# Designing a nanobody against a Flavobacteriaceae cupin

The target is a cupin domain-containing protein from Flavobacteriaceae.

Target sequence: MNKNSITDIPIKGLNVTKIFTTDSTETLLISLEKGETFPTHTSPKTTLLVVLEGKIDFHIENKIVTLAKHQCYSFEKNIEHYVTAHKNSRFLIIR

Starting nanobody, numbered sequentially rather than by an antibody scheme: QVQLVESGGGLVQAGGSLRLSCAASRSTFIIFFMGWYRQAPGKQRELVADINSVGITNYADSVKGRFTIARDNAKNTAYLQMNSLKPEDTAVYYCNALALDYGLEDLWGQGTQVTVSS

All structures and effects on binding described here come from a computer model, and none has been measured.

## The CDR3 contacts and the other loops

Trial 1 makes two replacements in the starting binder, our initial baseline: leucine 100 to tyrosine and aspartate 106 to histidine, both in CDR3. Leu100 rests against target Phe38, Pro39 and His41, while Asp106 forms a salt bridge with target Lys18 near the like-charged Glu26.

The variant scores about level with the baseline, which stays unchanged. Tyr100 trades His41 for a hydrogen bond to the target's Thr40 backbone. His106 bonds to Glu26, and binder Tyr37 and Asp50 take over Lys18. Gains and losses may simply cancel.

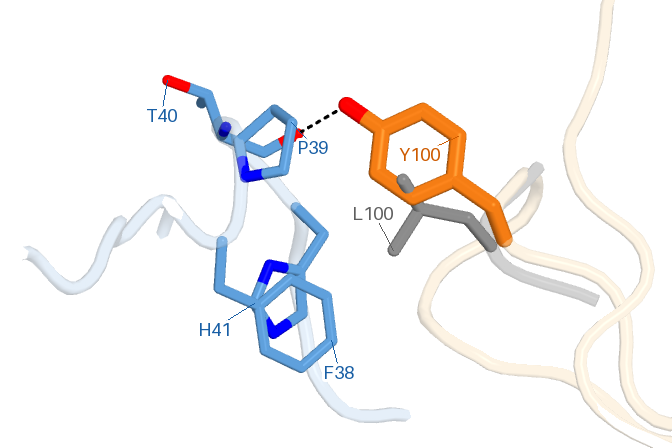
Leucine 100 to tyrosine beside target Phe38, Pro39, Thr40 and His41, with the old side chain gray, the new one orange and target residues blue. Here and below, any dashes link polar atoms that lie close in one sampled model; a bond that most other predictions lack is treated as absent in the text.

Trial 2 changes tyrosine 59 to serine in CDR2 and leucine 104 to glutamate in CDR3. Tyr59 only grazes target Asn2; Leu104 lies against target Leu28 and makes a backbone hydrogen bond to Arg95.

The predicted effect is negative, and the pair is dropped. The model cannot place this binder reliably, so there are no new contacts to interpret. A charge beside nonpolar Leu28 is one possible cause.

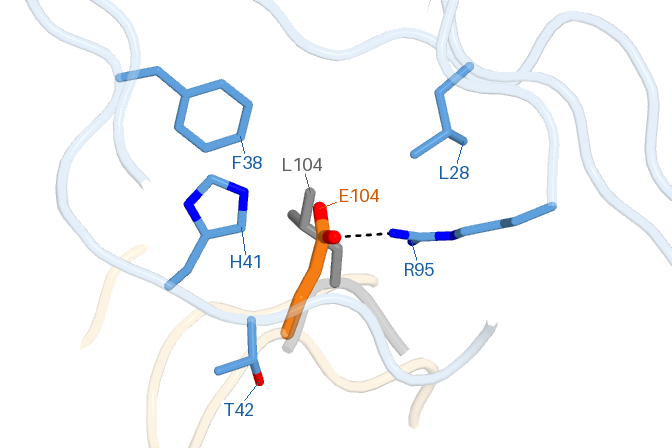
Leucine 104 to glutamate, with target Leu28, Phe38, His41 and Arg95.

Trial 3 changes phenylalanine 32 to leucine in CDR1 and leucine 104 to phenylalanine. Phe32 covers target Leu14 and Val16, and Leu104 meets target Leu28 and Arg95.

This design scores far above the baseline and replaces it. Phe104 keeps the old contacts and also reaches target Val16, Phe38 and His41. Leu32 adds Phe38, and binder Ser53 gains a hydrogen bond to the Leu14 backbone. The ring probably fills a largely nonpolar hollow better, although either replacement could contribute.

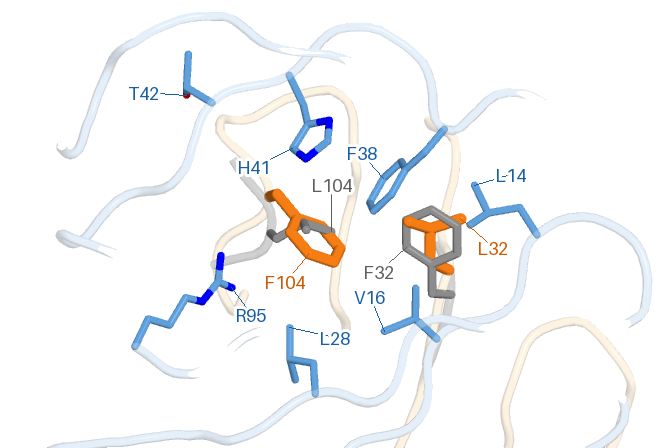
Leucine 104 to phenylalanine and phenylalanine 32 to leucine, among target Leu14, Val16, Leu28, Phe38 and His41.

## CDR2 and the target strand around Asn15

Trial 4 changes serine 53 to glycine in CDR2 and glutamate 105 to asparagine in CDR3. Ser53 bonds to the backbone of target Leu14, and Glu105 leans on target Pro44.

The pair is expected to hurt and is not kept. Asn105 still touches Pro44, but Gly53 has no lasting contact, and binder Leu32 slips off Leu14. Losing the serine hydroxyl plausibly loosens the hold on this strand.

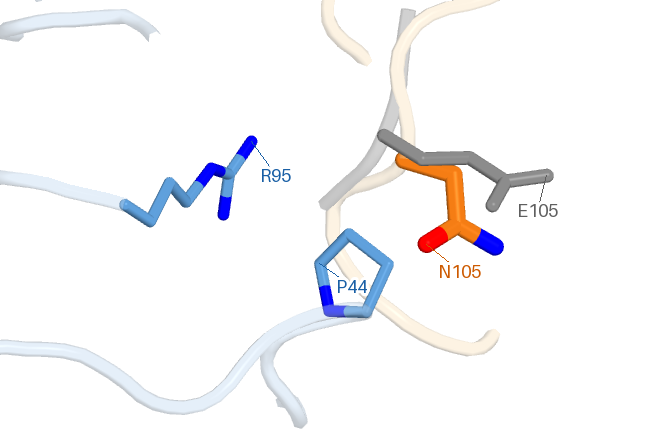
Glutamate 105 to asparagine near target Pro44 and Arg95.

Trial 5 changes valine 54 to isoleucine in CDR2, where Val54 sits against target Asn15.

The result is a better predicted binder and becomes the baseline. Ile54 retains Asn15 and extends to target Pro10. Its extra carbon likely closes a small gap to the nonpolar proline ring while preserving valine's branched shape.

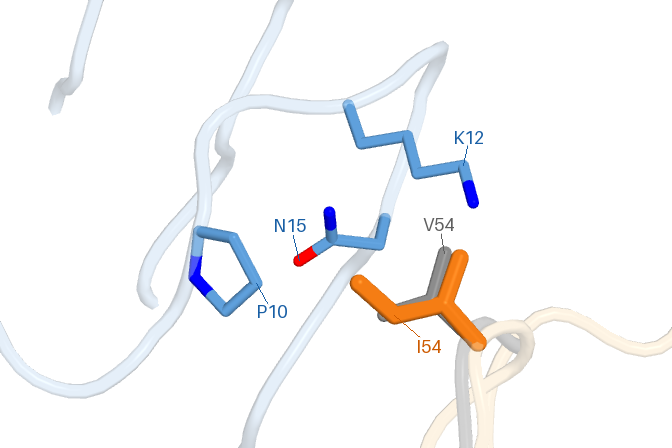
Valine 54 to isoleucine beside target Pro10, Lys12 and Asn15.

Trial 6 changes serine 53 to asparagine and glutamate 105 to aspartate. The old residues contact the target's Leu14 backbone and Pro44, respectively.

The predicted effect is positive, and both are carried forward. Asn53 bonds to the target backbone at Leu14 and Val16 and lies along Asn15, while Asp105 stays on Pro44. An amide can both donate and accept hydrogen bonds, which may suit an exposed strand, though its contribution is not isolated here.

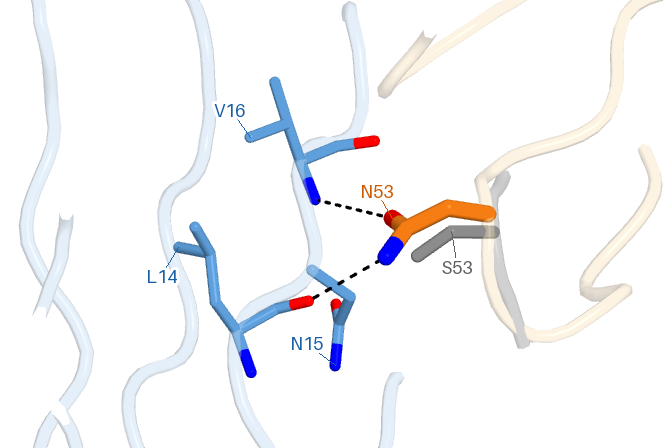
Serine 53 to asparagine along target Leu14, Asn15 and Val16.

## The Leu28 hollow and the neighboring strand

Trial 7 changes phenylalanine 104 to leucine, the starting residue. Phe104 touches target Val16, Leu28, Phe38 and His41, with its backbone bonded to Arg95.

The variant scores below the baseline, so phenylalanine stays. Leu104 keeps these contacts except His41, and binder Ile56 loses target Ile9. This lone replacement shows that the model prefers the ring, probably because it spans more of the hollow.

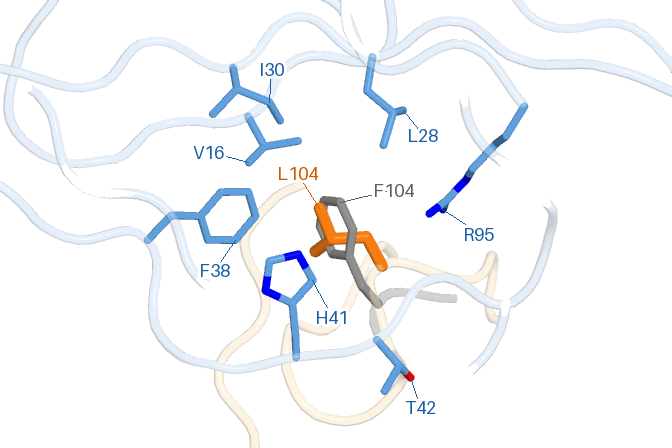
Phenylalanine 104 to leucine among target Val16, Leu28, Phe38 and His41.

Trial 8 changes phenylalanine 33 to tryptophan in CDR1 and phenylalanine 104 to asparagine. Phe33 lies over target Thr17 and Lys18, while Phe104 occupies the hollow.

By the model, this design is far less likely to bind, and it is discarded. Trp33 keeps the same partners, but Asn104 has no stable contact and binder Asp106 loses its salt bridge. A small polar amide seems ill suited to the hollow, and the bulkier tryptophan may add to the cost.

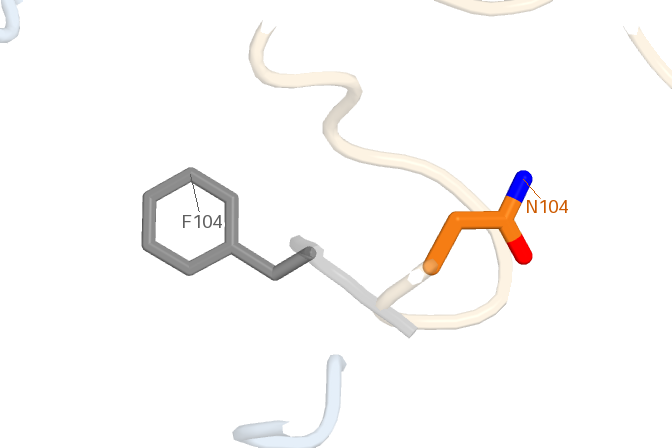
Phenylalanine 104 to asparagine, with the old binder laid onto the new pose and no target residue close enough to draw.

Trial 9 changes asparagine 52 to serine and asparagine 53 to tryptophan in CDR2. Asn52 hydrogen-bonds to target Thr17, and Asn53 to the target backbone at Leu14 and Val16.

The predicted effect is strongly negative, and both asparagines remain. Ser52 bonds to target Asn15 instead, and Trp53 merely brushes that residue. The strand appears to need well-placed polar groups, for which a large ring is no substitute.

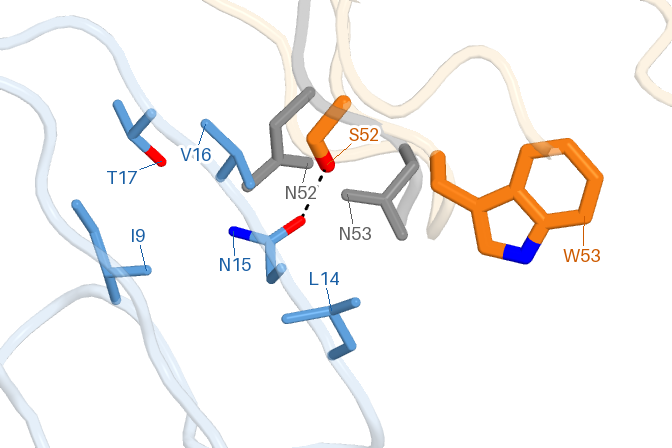
Asparagine 52 to serine and asparagine 53 to tryptophan, along target Leu14 through Thr17.

Trial 10 changes phenylalanine 33 to valine. The old ring rests on target Thr17 and Lys18.

This replacement is expected to help and joins the baseline. Val33 touches target Val16 and Lys18, and binder Asn52 takes over the Val16 backbone bond from Asn53. Contacts with target Ile9 and Asn4 disappear. The smaller side chain may let the binder settle more comfortably against the strand.

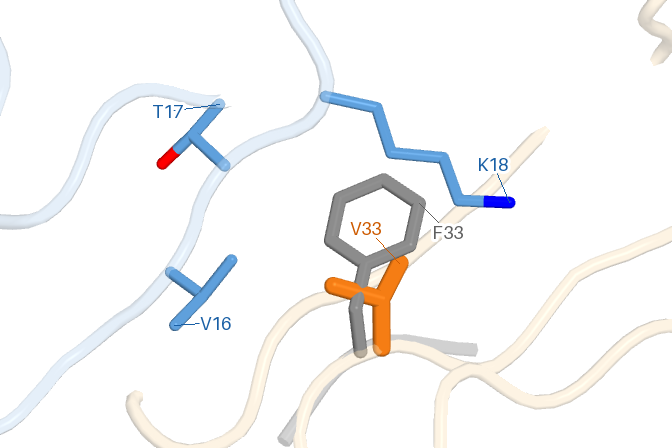
Phenylalanine 33 to valine beside target Val16, Thr17 and Lys18.

## Target Lys18 and the nonpolar surface beside it

Trial 11 changes leucine 98 to serine and phenylalanine 104 to methionine in CDR3. Leu98 spans target Lys18 and Leu28; Phe104 now contacts target Leu28, Phe38, His41 and Arg95.

The variant is a much poorer predicted binder and is set aside. Ser98 hydrogen-bonds to Lys18, and Met104 touches target Val16, Phe38 and His41. Neither covers Leu28, suggesting that the new polar bond cannot repay the lost hydrophobic packing.

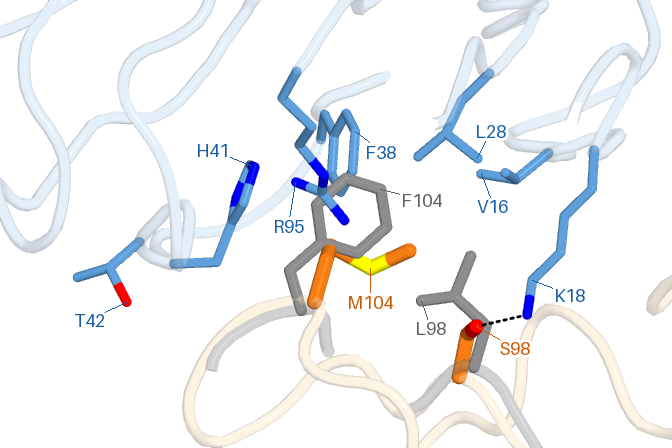
Phenylalanine 104 to methionine and leucine 98 to serine, with target Lys18, Leu28, Phe38 and His41.

Trial 12 changes asparagine 96 to tyrosine and aspartate 106 to glutamate in CDR3. Both old residues hold target Lys18, Asn96 by a hydrogen bond and Asp106 by a salt bridge.

It scores far below the baseline, which stands. Glu106 preserves the salt bridge, and Tyr96 presses against Lys18 without bonding to it. Binder Tyr37 gains a bond to that lysine, but Val33 and Leu98 lose touch with it. The larger residues may crowd the site.

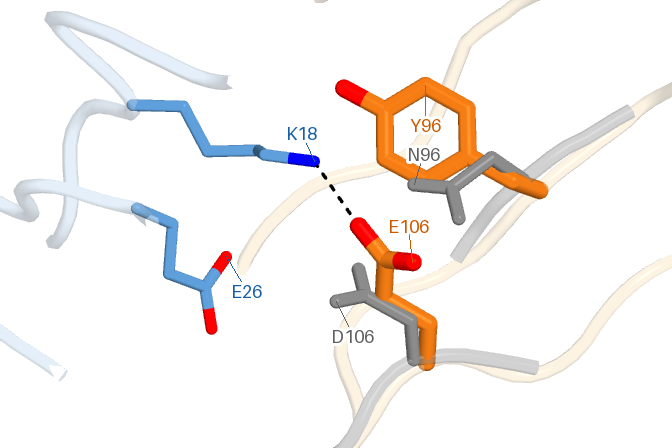
Aspartate 106 to glutamate and asparagine 96 to tyrosine, near target Lys18 and Glu26.

Trial 13 changes asparagine 52 to tryptophan and phenylalanine 104 to valine. Asn52 bonds to target Thr17 and the Val16 backbone, and Phe104 fills the hollow.

These replacements are expected to hurt badly, and neither is kept. No dependable structure of the complex emerges, so any explanation is tentative: tryptophan may not fit against the strand, and valine may be too short for the hollow.

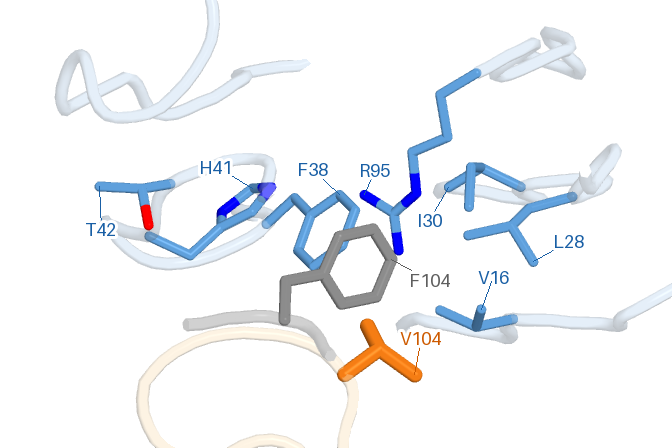
Phenylalanine 104 to valine, with target Val16, Leu28, Phe38 and His41.

Trial 14 changes leucine 32 to methionine and leucine 98 to valine. Leu32 touches target Val16, and Leu98 lies across target Lys18 and Leu28.

The model rates this design less likely to bind, so both leucines stay. Met32 spreads over target Leu14, Asn15 and Val16, but Val98 loses Leu28 and scarcely reaches Lys18. Shortening residue 98 probably costs more than the added contacts return.

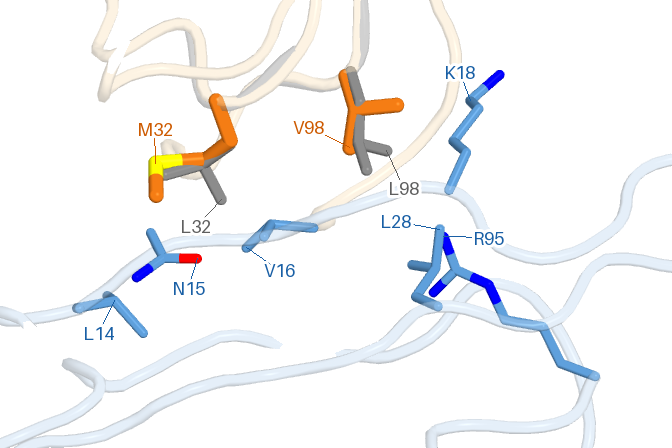
Leucine 32 to methionine and leucine 98 to valine, with target Leu14, Val16, Lys18 and Leu28.

Trial 15 changes asparagine 96 to alanine and phenylalanine 104 to proline. Asn96 bonds to target Lys18, while Phe104 sits in the hollow with a backbone bond to target Arg95.

The predicted effect is large and negative, leaving the baseline as it is. Ala96 finds no consistent partner, Pro104 touches only target Pro44, and binder Leu98 loses Lys18. Alanine has no polar side chain, and proline restricts the backbone, so both anchoring sites probably suffer.

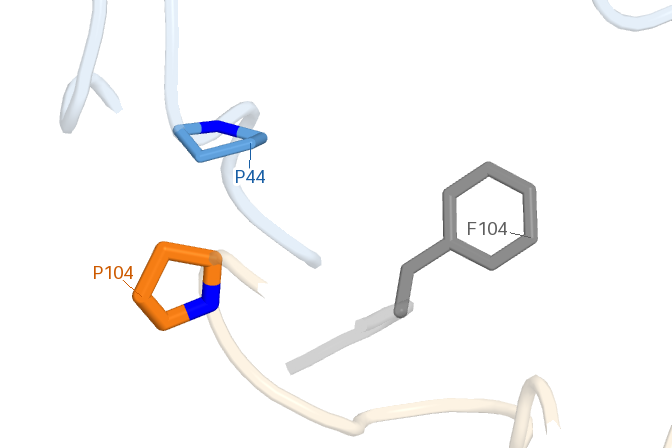
Phenylalanine 104 to proline near target Pro44, with the old binder laid onto the new pose.

Trial 16 changes asparagine 58 to arginine in CDR2 and aspartate 106 to alanine. Asn58 makes glancing contact with target Asn4, and Asp106 pairs with target Lys18.

The design scores below the baseline and is dropped. Arg58 lies against Lys18 and bonds to its backbone, while Ala106 makes no lasting contact. Removing a negative charge and adding a positive one near a lysine is likely unfavorable, even with less repulsion from target Glu26.

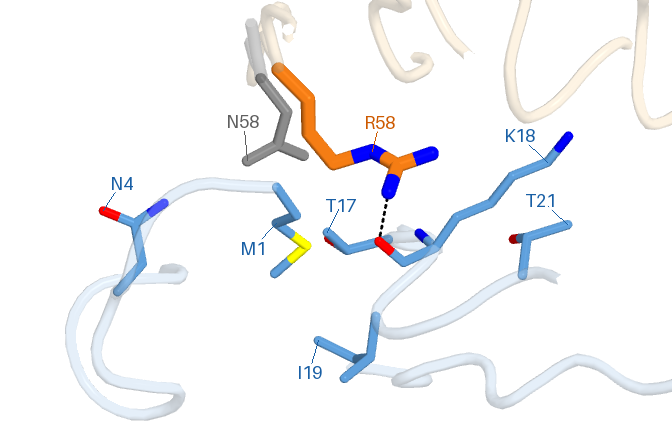
Asparagine 58 to arginine near target Asn4, Thr17, Lys18 and Thr21.

## CDR3 and the target segment from Phe38 to Pro44

Trial 17 changes leucine 98 to methionine and leucine 100 to glutamate. Leu98 contacts target Lys18 and Leu28, and Leu100 covers target Phe38, Pro39 and His41.

This is a poorer predicted binder, and the baseline holds. Met98 exchanges Lys18 for target Val16, Glu100 retains only Pro39, and binder Phe104 loses Leu28. A carboxylate probably suits this ring-lined surface poorly, though the methionine may also disturb the packing.

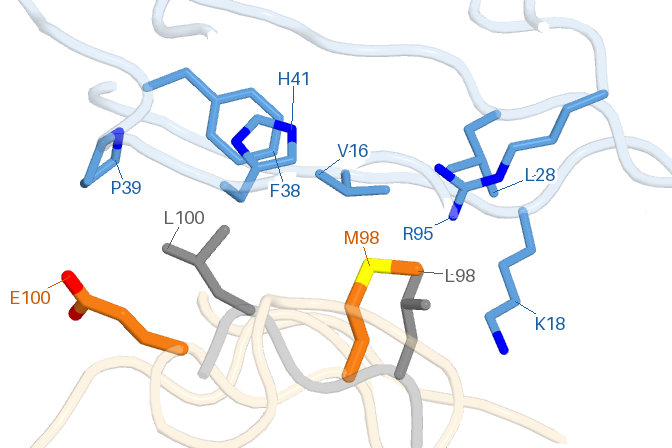
Leucine 98 to methionine and leucine 100 to glutamate, with target Lys18, Leu28, Phe38 and Pro39.

Trial 18 changes asparagine 53 to tyrosine and aspartate 105 to valine. Asn53 bonds to the target's Leu14 backbone and touches Asn15, while Asp105 rests on target Pro44.

The variant scores far below the baseline and is not retained. Neither new residue keeps hold of the target, and binder Asn52 loses its bond to the target's Val16 backbone. As in trial 9, an aromatic residue at 53 may disrupt the strand contacts, although neither trial tests it alone.

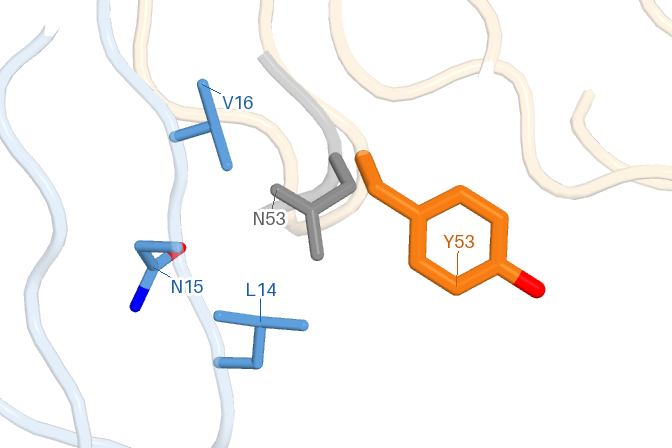
Asparagine 53 to tyrosine beside target Leu14, Asn15 and Val16.

Trial 19 changes aspartate 101 to glycine and glycine 103 to serine in CDR3. Asp101 has no regular partner, and Gly103 only skims target Thr42, Ser43 and Pro44.

By the model, this design is more likely to bind, and both replacements are kept. The new residues hardly touch the target, but Tyr102 between them now lies against target Thr42 and bonds to it through its backbone. Binder Phe104 loses its packing against target Arg95. Moving the flexible glycine plausibly lets the loop adopt a better-fitting shape.

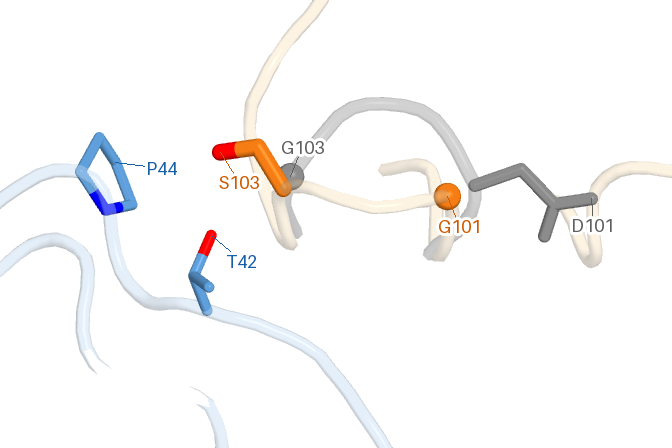
Glycine 103 to serine and aspartate 101 to glycine, near target Thr42 and Pro44.

## The interface as a whole

The best design comes from trial 19 and carries Leu32, Val33, Asn53, Ile54, Gly101, Ser103, Phe104 and Asp105. It is a far better predicted binder than the starting nanobody, and the model is confident of its interface.

Final sequence: QVQLVESGGGLVQAGGSLRLSCAASRSTFIILVMGWYRQAPGKQRELVADINNIGITNYADSVKGRFTIARDNAKNTAYLQMNSLKPEDTAVYYCNALALGYSFDDLWGQGTQVTVSS

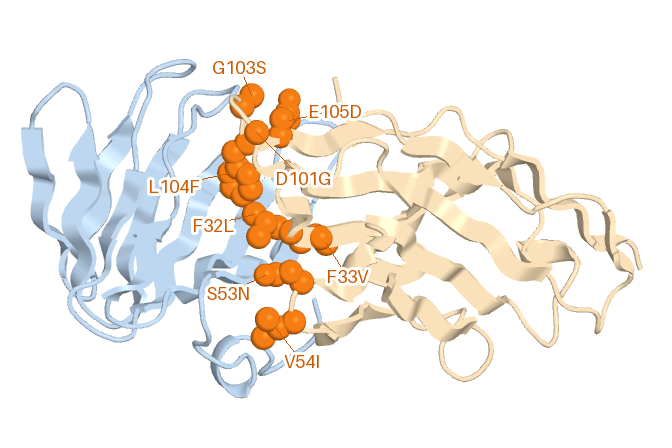
The final complex, with the target pale blue, the binder pale orange and side chains that differ from the start as orange spheres.

The predictions favor a hydrophobic center: phenylalanine at binder position 104 against target Val16, Leu28, Ile30, Phe38 and His41, supported by leucines at 32, 98 and 100. Along the target strand from Leu14 to Thr17, they favor hydrogen-bonding asparagines at binder positions 52 and 53, with a compact valine at 33 and an isoleucine at 54 that reaches target Pro10. Target Lys18 is well served by an amide at 96 and a carboxylate at 106, and target Thr42 by a CDR3 loop that presents its backbone.

The replacements to avoid, by the model, are smaller or polar residues at 104, short ones at 98, a negative charge at 100, bulky rings at 52, 53 or 96, and leaving Lys18 without an acidic partner. Only the preferences at 33, 54 and 104 rest on single replacements; the others are inferred from pairs and are less certain.